# Reading a Predicted Antibody Interface, One Replacement at a Time

The target is an XRE family transcriptional regulator from Streptomycetaceae, possibly one domain of it. The binder is an antibody Fv.

Target sequence: MEQLPDSVDLDIFERRIGAALRTIRQVRGCSLHGALDVFTERYEVLRREQPDRFRLTREEYSEGVYT

Starting binder, heavy-chain then light-chain: VH: QVQLVQSGAEVKKPGSSVKVSCKASGGNLDNLFIGWVRQAPGQGLEWVGSVDVSRGIPNYARKFQGRVTITADKSSNIAYMELTSLRFEDTAVYYCARLKVHPFLGGSSFLPTPMDVWGQGTTVTVSS VL: QSALTQPPSASGSPGQSVTISCTGTYNNIGGDGFVSWYQQHAGKVPKLMIFEDDERASGVPDRFSGSKSGNTASLTVSGLQAEDEADYYCSSWDSSQKIFVFGGGTKLTVL

Predicted complex (target, then binder):
Amino acid sequence: MEQLPDSVDLDIFERRIGAALRTIRQVRGCSLHGALDVFTERYEVLRREQPDRFRLTREEYSEGVYT
Amino acid sequence: QVQLVQSGAEVKKPGSSVKVSCKASGGNLDNLFIGWVRQAPGQGLEWVGSVDVSRGIPNYARKFQGRVTITADKSSNIAYMELTSLRFEDTAVYYCARLKVHPFLGGSSFLPTPMDVWGQGTTVTVSS
Amino acid sequence: QSALTQPPSASGSPGQSVTISCTGTYNNIGGDGFVSWYQQHAGKVPKLMIFEDDERASGVPDRFSGSKSGNTASLTVSGLQAEDEADYYCSSWDSSQKIFVFGGGTKLTVL
């Protein structure tokens, strides 16, 4: 189990999805598909354990094309 | 394997409109996004806009806002691009292309990625 | 004016390497925008070569490689062959405009 840089959590909180995925790909040496799975897993942990760090609801966060 | 087939060449007068079709077939057509890219003679590639075929939601480059309408027929997997008030400068080959997208976070978000499948192009000539 | 800046031309002899640059801004390449590269032979449709900054599309030889640093992406073609003579376009998602933007294209000549 590899640890992700703290910057990934910050990017997730701020909905900087592209930046988070780029970092995950670099650290894990994985494809975009693999990085999406890692992002999703970490996102769910953060929603559960640190919900007050998110400014957007789940629905607002997931709306539309990423950016 | 996904294939895109476009409607045939058009010759149009200035001030008229053209509507180009792009039919997707084969392969997995779930979450189909179609982008439109044009290329004037001797020039580079230029984004026109796109449509989420499943939801009918378009996206337009600012340059074409007000003159372009991009629509889709979900049941037939056909996207359409209509360009109005045609000028001589609109003479170009118009390509449709599939955006390879990946839904995530419960399928509500899409990450648009490359244009991995291209139609054959539709030549639109605007002349008097 | 293209949103992404490419040199208008590049050249090399067979067997050499050529690198084509593509420079954007923090709204695209420098931010959340993944870079793709397209090859277009004269009179043909564009073909995806590189996506996600550095991933090769299916069937693309490993002598084509992509990279990105800051606001600049690069396509490197090593072991140049005559068939590599084509126009090359970069593209990226632009978060400000919410569209794909293209470079102006680079004509690669194999001497």

Residues are numbered sequentially along each chain, not by an antibody scheme. The structures and the verdicts on binding are all computed; none is a laboratory measurement.

## The site

The antibody sits on a patch of target helices with a nonpolar center (I17, L21, L32, L36, F39, Y43, Y61), two arginines to one side (R22, R25), and a loop from E63 to T67.

In the starting model, the third heavy-chain loop covers the nonpolar part. Heavy-chain F104 lies against target I17, L36 and F39, L105 against F39, Y43 and Y61, and L111 against L21, L36 and Y66. The light-chain brings acids to the arginines: E52, D54 and E55 each form a salt bridge with R25.

Each mutant below is compared with the reference, meaning the best design so far. A mutant predicted to bind better becomes the new reference.

## Heavy-chain F104->A, light-chain D32->T and W93->Y

Q: Heavy-chain F104 rests on target I17, L36 and F39. Light-chain D32 touches G18, and hydrogen-bonds through its side chain to the backbone of A19 and through its own backbone to Y66. Light-chain W93 only grazes Y66 and T67. With F104->A, D32->T and W93->Y in place, would the binder hold the target more firmly?

A: No, much less firmly, by prediction. The reference stays. The mutant's pose is too uncertain for its contacts to be read. Alanine gives up an aromatic ring and threonine gives up a charge, either of which could hurt, but the three replacements can't be separated.

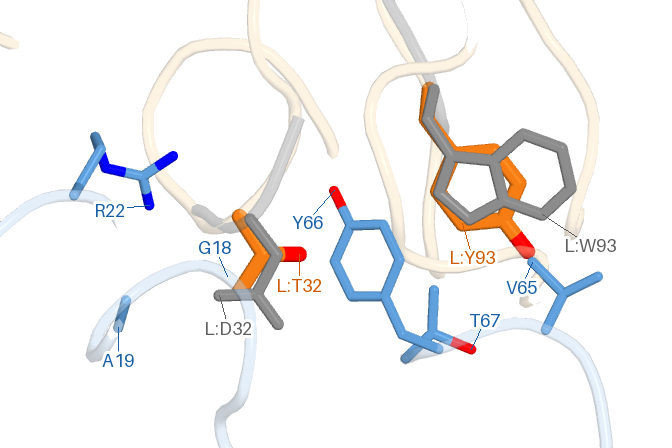
Close-up of light-chain D32->T and W93->Y, laid onto the earlier design's pose, with target G18, A19, R22, V65, Y66 and T67; old side chains are gray, new ones orange and target residues blue. Dashes in these pictures mark polar contacts in a single prediction; the text counts only contacts that most of the models share.

## Heavy-chain L105->M and light-chain G33->E

Q: Heavy-chain L105 sits against target F39, Y43 and Y61, while light-chain G33 just brushes R22. Assume L105->M and G33->E are introduced. Is binding predicted to drop?

A: Yes, it's predicted to drop, and the reference stays. Again the modelled pose is too unsure to give contacts. Methionine is still nonpolar, whereas glutamate puts a charged side chain where there was none, so the glycine site is one suspect; the pair leaves this open.

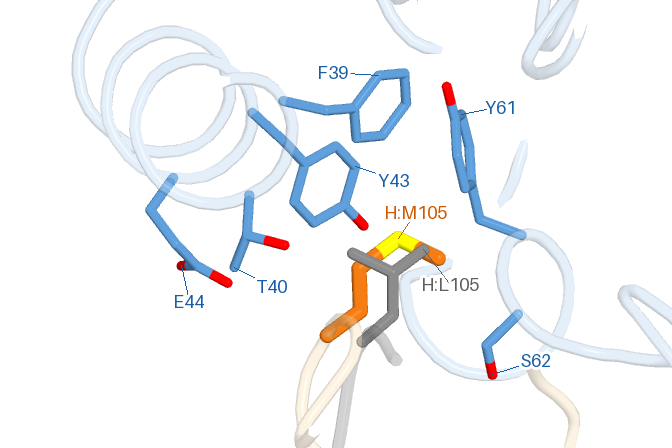
Close-up of heavy-chain L105->M with target F39, T40, Y43, E44, Y61 and S62.

## Heavy-chain F33->M and H102->Y

Q: Heavy-chain F33 has no steady contact with the target, and H102 lies against L36. Do F33->M and H102->Y strengthen the binding?

A: Yes, binding is predicted to strengthen, and this mutant becomes the reference. Y102 now rests on target H33, M33 still touches nothing steadily, and light-chain F34 gains contact with L32. An aromatic tyrosine plausibly suits the ring of H33, though the replacements came together.

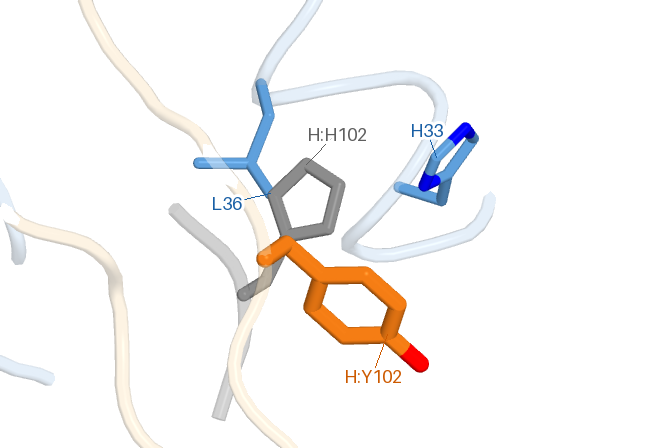
Close-up of heavy-chain H102->Y with target H33 and L36.

## Heavy-chain M33->S and P112->V

Q: Heavy-chain M33 has no steady target contact, and P112 lies against Y66 and T67. Had M33->S and P112->V been made, would the binder hold on more firmly?

A: Yes, much more firmly, by prediction, and the mutant becomes the reference. V112 pairs backbone to backbone with target V65 and T67 and still touches Y66. Nearby, L105 reaches T40, and the side chain of S109 hydrogen-bonds to the backbone of E63. Some contacts go, including the light-chain G31 backbone bond to R22. Proline lacks the backbone N–H that valine has, which probably helps explain the new pairing. S33 touches nothing steadily, but its share can't be ruled out.

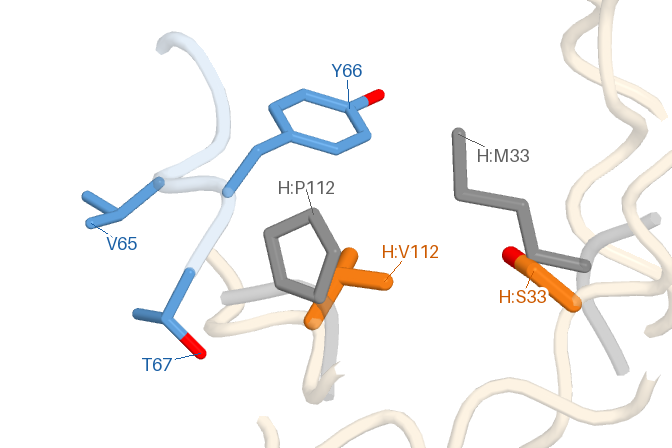
Close-up of heavy-chain P112->V and M33->S with target V65, Y66 and T67.

## Heavy-chain Y102->L

Q: Heavy-chain Y102 rests on target H33. Assume Y102->L is introduced. Is binding predicted to drop?

A: Yes, it's predicted to drop, so the reference keeps Y102. L102 touches both H33 and L36, and light-chain G31 regains its backbone bond to R22, so the contacts alone don't explain the loss. Leucine has neither an aromatic ring nor a hydroxyl, and one or both may matter beside H33.

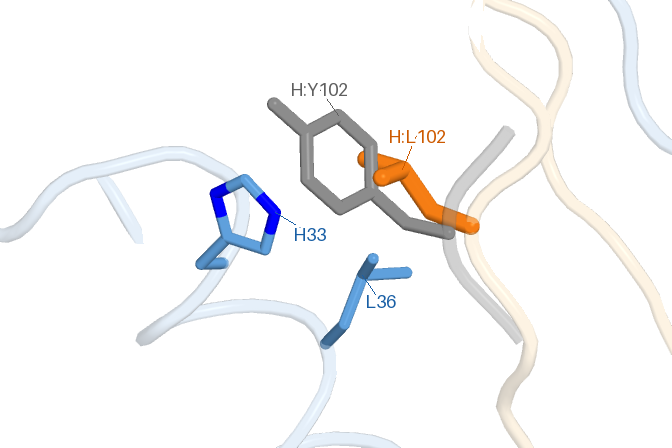
Close-up of heavy-chain Y102->L with target H33 and L36.

## Heavy-chain D30->N, P58->A and P114->T

Q: Heavy-chain D30 and P58 have no steady target contact; P114 lies against T67. Do D30->N, P58->A and P114->T strengthen the binding?

A: Yes, the mutant is predicted to bind more strongly and becomes the reference. None of the three new residues holds a steady contact, but the pose shifts. Heavy-chain S33 and L99 now rest on target Y66, and the side chain of R55 hydrogen-bonds to the backbone of T67. In exchange, S109 loses its contacts with S62 and E63, and L105 its backbone bond to T40. The contacts don't show which replacement is responsible.

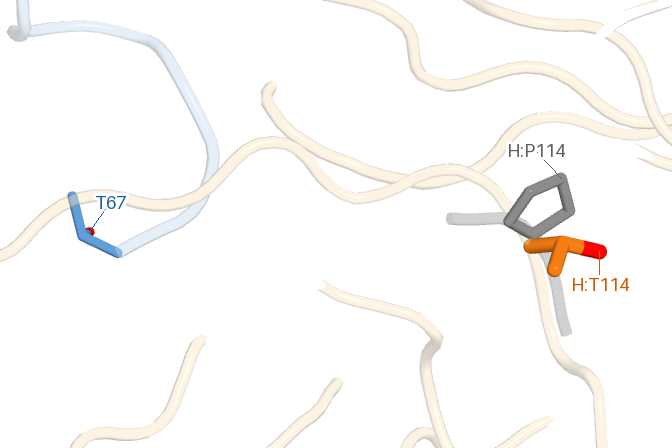
Close-up of heavy-chain P114->T with target T67.

## Heavy-chain S50->I and V112->Y, light-chain F34->A

Q: Heavy-chain S50 skims target Y66, V112 sits against Y66, and light-chain F34 covers L21, R22 and L32. With S50->I, V112->Y and F34->A, would the binder hold on more firmly?

A: No, about as firmly as before, by prediction, and the reference stays. I50 now lies against Y66, Y112 touches G64 and Y66 and pairs through its backbone with V65 and T67, and A34 moves to T67, touching it and pairing with its backbone. The pose shifts, and S33, L99 and R55 lose the contacts they had just gained. The larger heavy-chain side chains may offset the lost phenylalanine ring, but the three can't be told apart.

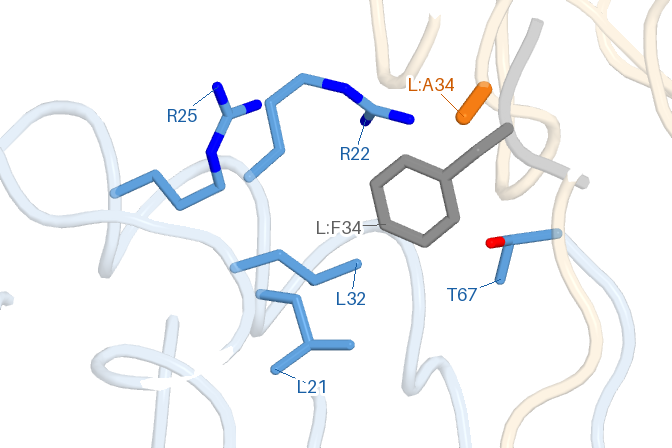
Close-up of light-chain F34->A with target L21, R22, R25, L32 and T67.

## Light-chain K98->E

Q: Light-chain K98 lies against target G64. Assume K98->E is introduced. Is binding predicted to drop?

A: No, it's predicted to rise, and the mutant becomes the reference. E98 itself has no steady contact. Elsewhere, heavy-chain F104 and S109 both come to rest on S62, with the S109 side chain hydrogen-bonding to its backbone, while S33, L99 and R55 let go of Y66 and T67. No direct contact accounts for the gain; a negative charge may simply suit a surface with arginines better than a positive one.

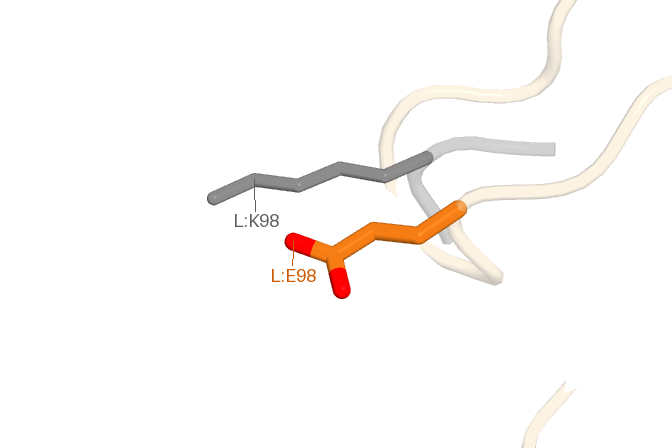
Close-up of light-chain K98->E, with the old binder laid onto the new pose; no target residue is close enough to be drawn.

## Heavy-chain L105->I and light-chain E52->S

Q: Heavy-chain L105 touches target F39, T40, Y43 and Y61. Light-chain E52 touches L32 and hydrogen-bonds through its backbone to R25. Do L105->I and E52->S strengthen the binding?

A: No, binding is predicted to weaken, and the reference stays. I105 keeps only Y43 and Y61, and S52 barely meets R25 and L32. A new salt bridge from light-chain E55 to R25 doesn't make up for this. Both positions lose contact, so either or both may be to blame.

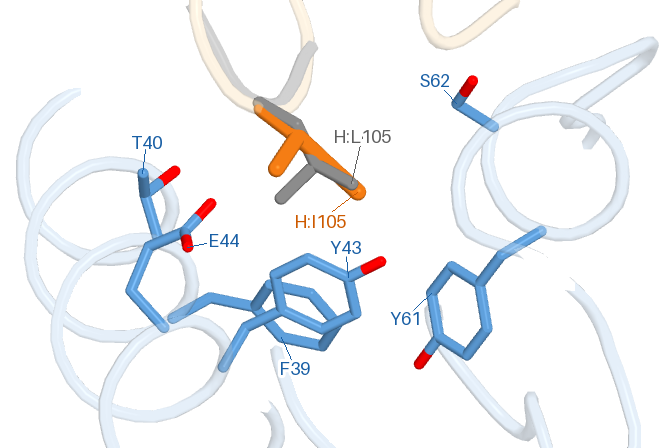
Close-up of heavy-chain L105->I with target F39, T40, Y43, E44, Y61 and S62.

## Light-chain F34->S

Q: Light-chain F34 lies against target R22, L32 and T67 and pairs backbone to backbone with T67. With F34->S, would the binder hold on more firmly?

A: No, much less firmly, by prediction, and F34 stays. S34 keeps the backbone pairing and adds a side-chain hydrogen bond to the backbone of T67, yet its contact with R22 and L32 is gone. Heavy-chain F104 also leaves Y61 and S62. This replacement was made alone, so the likely cause is the loss of a large nonpolar ring, which a small polar serine can't replace.

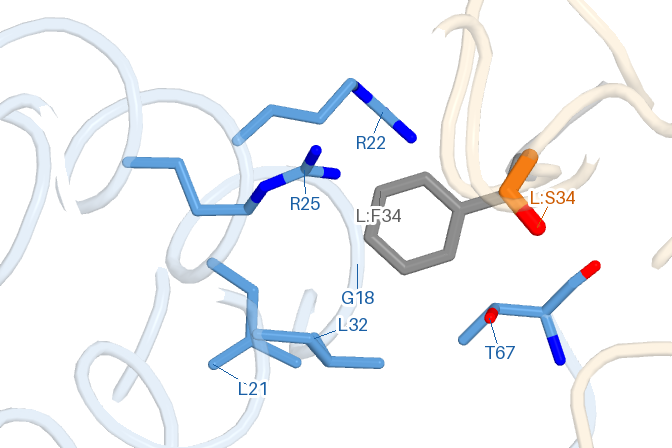
Close-up of light-chain F34->S with target G18, L21, R22, R25, L32 and T67.

## Heavy-chain S50->T and L99->I

Q: Heavy-chain S50 hydrogen-bonds to target Y66, and L99 grazes the same residue. Assume S50->T and L99->I are introduced. Is binding predicted to drop?

A: Yes, it's predicted to drop sharply, and the reference stays. Neither T50 nor I99 holds a steady contact, F104 loses Y61 and S62, and V112 loses its backbone pairing with V65. Threonine keeps a hydroxyl but is bulkier than serine, which may cost the bond to Y66; the part played by I99 is unclear.

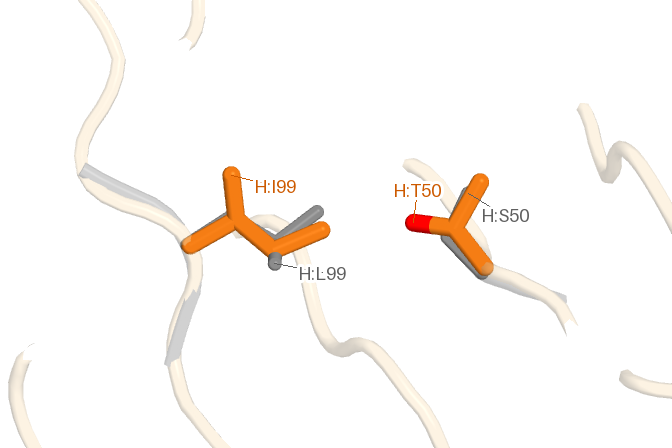
Close-up of heavy-chain S50->T and L99->I, with the old binder laid onto the new pose; no target residue is close enough to be drawn.

## Heavy-chain Y102->M and L111->F

Q: Heavy-chain Y102 rests on target L32, H33 and L36, and L111 on V65 and T67. Do Y102->M and L111->F strengthen the binding?

A: No, binding is predicted to become much weaker, and the reference stays. M102 touches the same three residues, while F111 turns to L21, L32, L36 and Y66. Meanwhile S50 loses its bond to Y66, and F104 loses Y61 and S62. Methionine, like leucine, lacks tyrosine's ring and hydroxyl, which may be part of the cost, but F111 could share the blame.

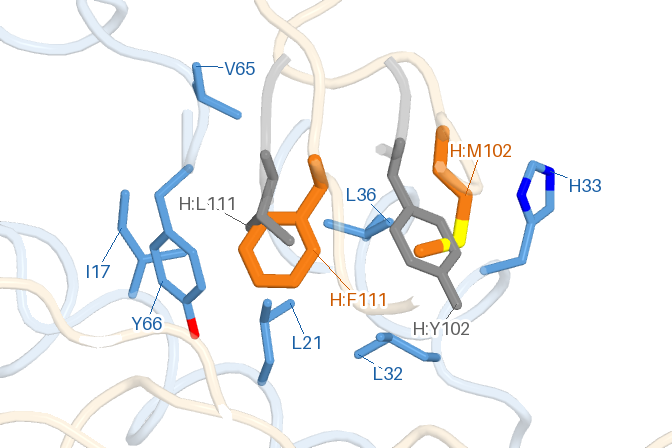
Close-up of heavy-chain L111->F and Y102->M with target I17, L21, L32, H33, L36, V65 and Y66.

## Heavy-chain L105->R and light-chain F100->L

Q: Heavy-chain L105 fills in against target F39, T40, Y43 and Y61, and light-chain F100 lies against Y66. With L105->R and F100->L, would the binder hold on more firmly?

A: No, much less firmly, by prediction, and the reference stays. R105 merely skims T40, L100 has no steady contact, and F104 loses I17. A charged arginine is a poor match for a largely nonpolar spot, a likely cause, though the loss of the F100 ring may add to it.

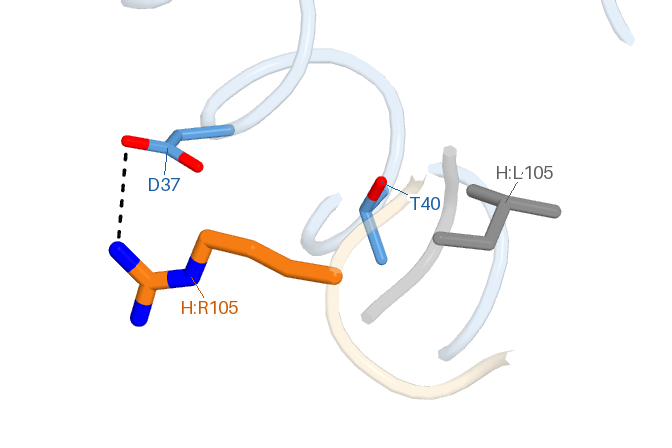
Close-up of heavy-chain L105->R, with the old binder laid onto the new pose, and target D37 and T40.

## Heavy-chain F110->D and light-chain E55->I

Q: Heavy-chain F110 brushes target V65, and light-chain E55 brushes R25. Assume F110->D and E55->I are introduced. Is binding predicted to drop?

A: Yes, steeply, and the reference stays. D110 only skims V65 and Y66, and I55 has no steady contact. The pose shifts: S50 loses Y66, F104 loses Y61, and L105 loses T40. One replacement adds a charge near V65 and the other removes an acid near R25; both look unfavorable, and they can't be separated.

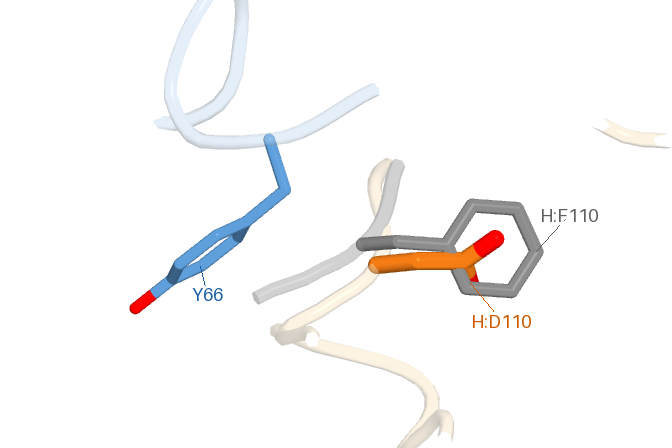
Close-up of heavy-chain F110->D with target Y66.

## Light-chain G33->D

Q: Light-chain G33 hydrogen-bonds through its backbone to target R22. Does G33->D strengthen the binding?

A: No, binding is predicted to become much weaker, and the reference keeps glycine. D33 loses that bond and only brushes T67. Its neighbor D32 gains a salt bridge with R22, but heavy-chain S50 loses Y66 and F104 loses Y61. Glycine has no side chain, so the likely problem is that anything larger disturbs this tight spot, even with a favorable charge.

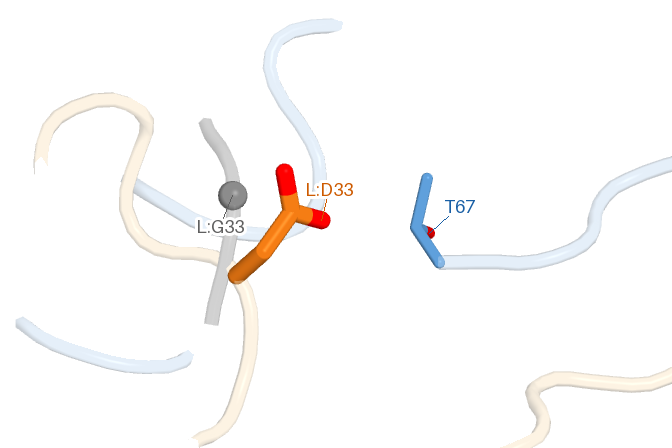
Close-up of light-chain G33->D with target T67.

## Heavy-chain S50->G and light-chain F34->W

Q: Heavy-chain S50 hydrogen-bonds to target Y66; light-chain F34 covers R22, L32 and T67 and pairs with the T67 backbone. With S50->G and F34->W, would the binder hold on more firmly?

A: No, much less firmly, by prediction, and the reference stays. W34 touches more of the target (L21, R22, R25, L32 and T67) but loses the backbone pairing. G50 has no steady contact, V112 loses its pairing with V65, and light-chain I29 its backbone bond to R22. Tryptophan's extra size may cost more than it brings, though the loss of the serine side chain may contribute.

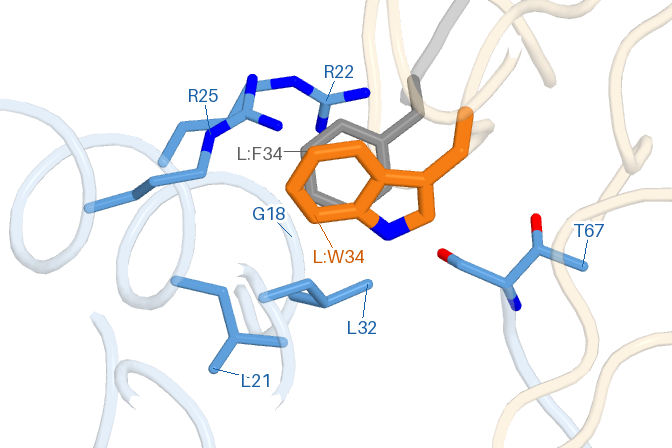
Close-up of light-chain F34->W with target G18, L21, R22, R25, L32 and T67.

## Light-chain F34->V

Q: Light-chain F34 is again the residue against target R22, L32 and T67, paired with the T67 backbone. Assume F34->V is introduced alone. Is binding predicted to drop?

A: Yes, it's predicted to drop, and F34 stays. V34 keeps the backbone pairing, but its side chain no longer rests on any of the three. Heavy-chain F104 leaves Y61 and S62, and Y102 leaves L32. Valine is nonpolar but smaller and has no ring, so polarity alone probably doesn't explain what this position needs.

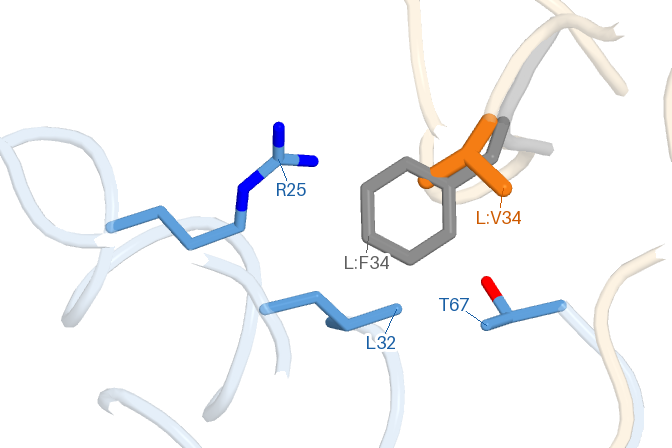
Close-up of light-chain F34->V, with the old binder laid onto the new pose, and target R25, L32 and T67.

## The best design

The best design is the mutant that gained light-chain K98->E. Relative to the start it also carries heavy-chain D30->N, F33->S, P58->A, H102->Y, P112->V and P114->T. It is predicted to bind far more strongly than the starting binder, and its modelled interface is confident.

Final binder, heavy-chain then light-chain: VH: QVQLVQSGAEVKKPGSSVKVSCKASGGNLNNLSIGWVRQAPGQGLEWVGSVDVSRGIANYARKFQGRVTITADKSSNIAYMELTSLRFEDTAVYYCARLKVYPFLGGSSFLVTTMDVWGQGTTVTVSS VL: QSALTQPPSASGSPGQSVTISCTGTYNNIGGDGFVSWYQQHAGKVPKLMIFEDDERASGVPDRFSGSKSGNTASLTVSGLQAEDEADYYCSSWDSSQEIFVFGGGTKLTVL

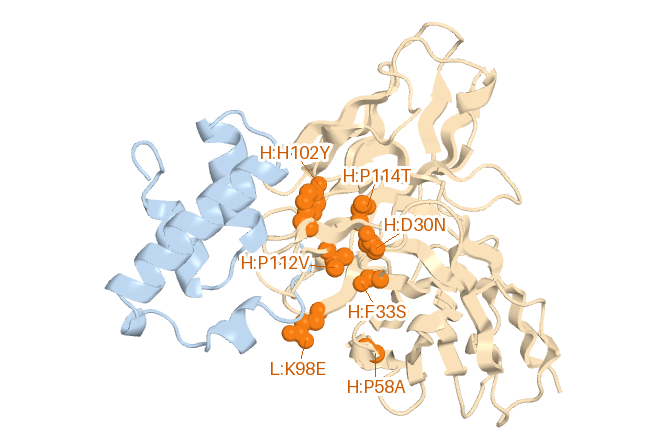
The whole final complex, with the target pale blue, the binder pale orange, and the side chains that differ from the start shown as orange spheres.

## What this target wants from a binder

The predictions favor a nonpolar core from the heavy-chain. Position 105 favors leucine: methionine, isoleucine and arginine all came with losses, each alongside another replacement. F104 spans I17, L36, F39, Y61, S62 and V65, and its one replacement, by alanine, came in a group that fared badly.

Position 102, over L32, H33 and L36, favors tyrosine. Leucine alone was worse, and methionine was worse in company. Position 112 favors a residue that can pair through its backbone with V65 and T67: valine came with a large gain over proline, and tyrosine came with no net change. Serine at 50 bonds to Y66; threonine and glycine there came with large losses, isoleucine with none, all in combinations.

On the light-chain, position 34 favors phenylalanine. Serine and valine alone were worse, and tryptophan was worse in company; alanine broke even only beside two other replacements. Position 33 favors glycine, since aspartate alone was much worse. Acids at 52 to 55 suit R22 and R25, and glutamate is favored over lysine at 98, for reasons the contacts don't settle.

What to avoid, by these predictions, is charge in the nonpolar core, a side chain at light-chain 33, and trading the ring at light-chain 34 for something smaller. More contacts don't guarantee better predicted binding: several mutants gained some and still fell behind.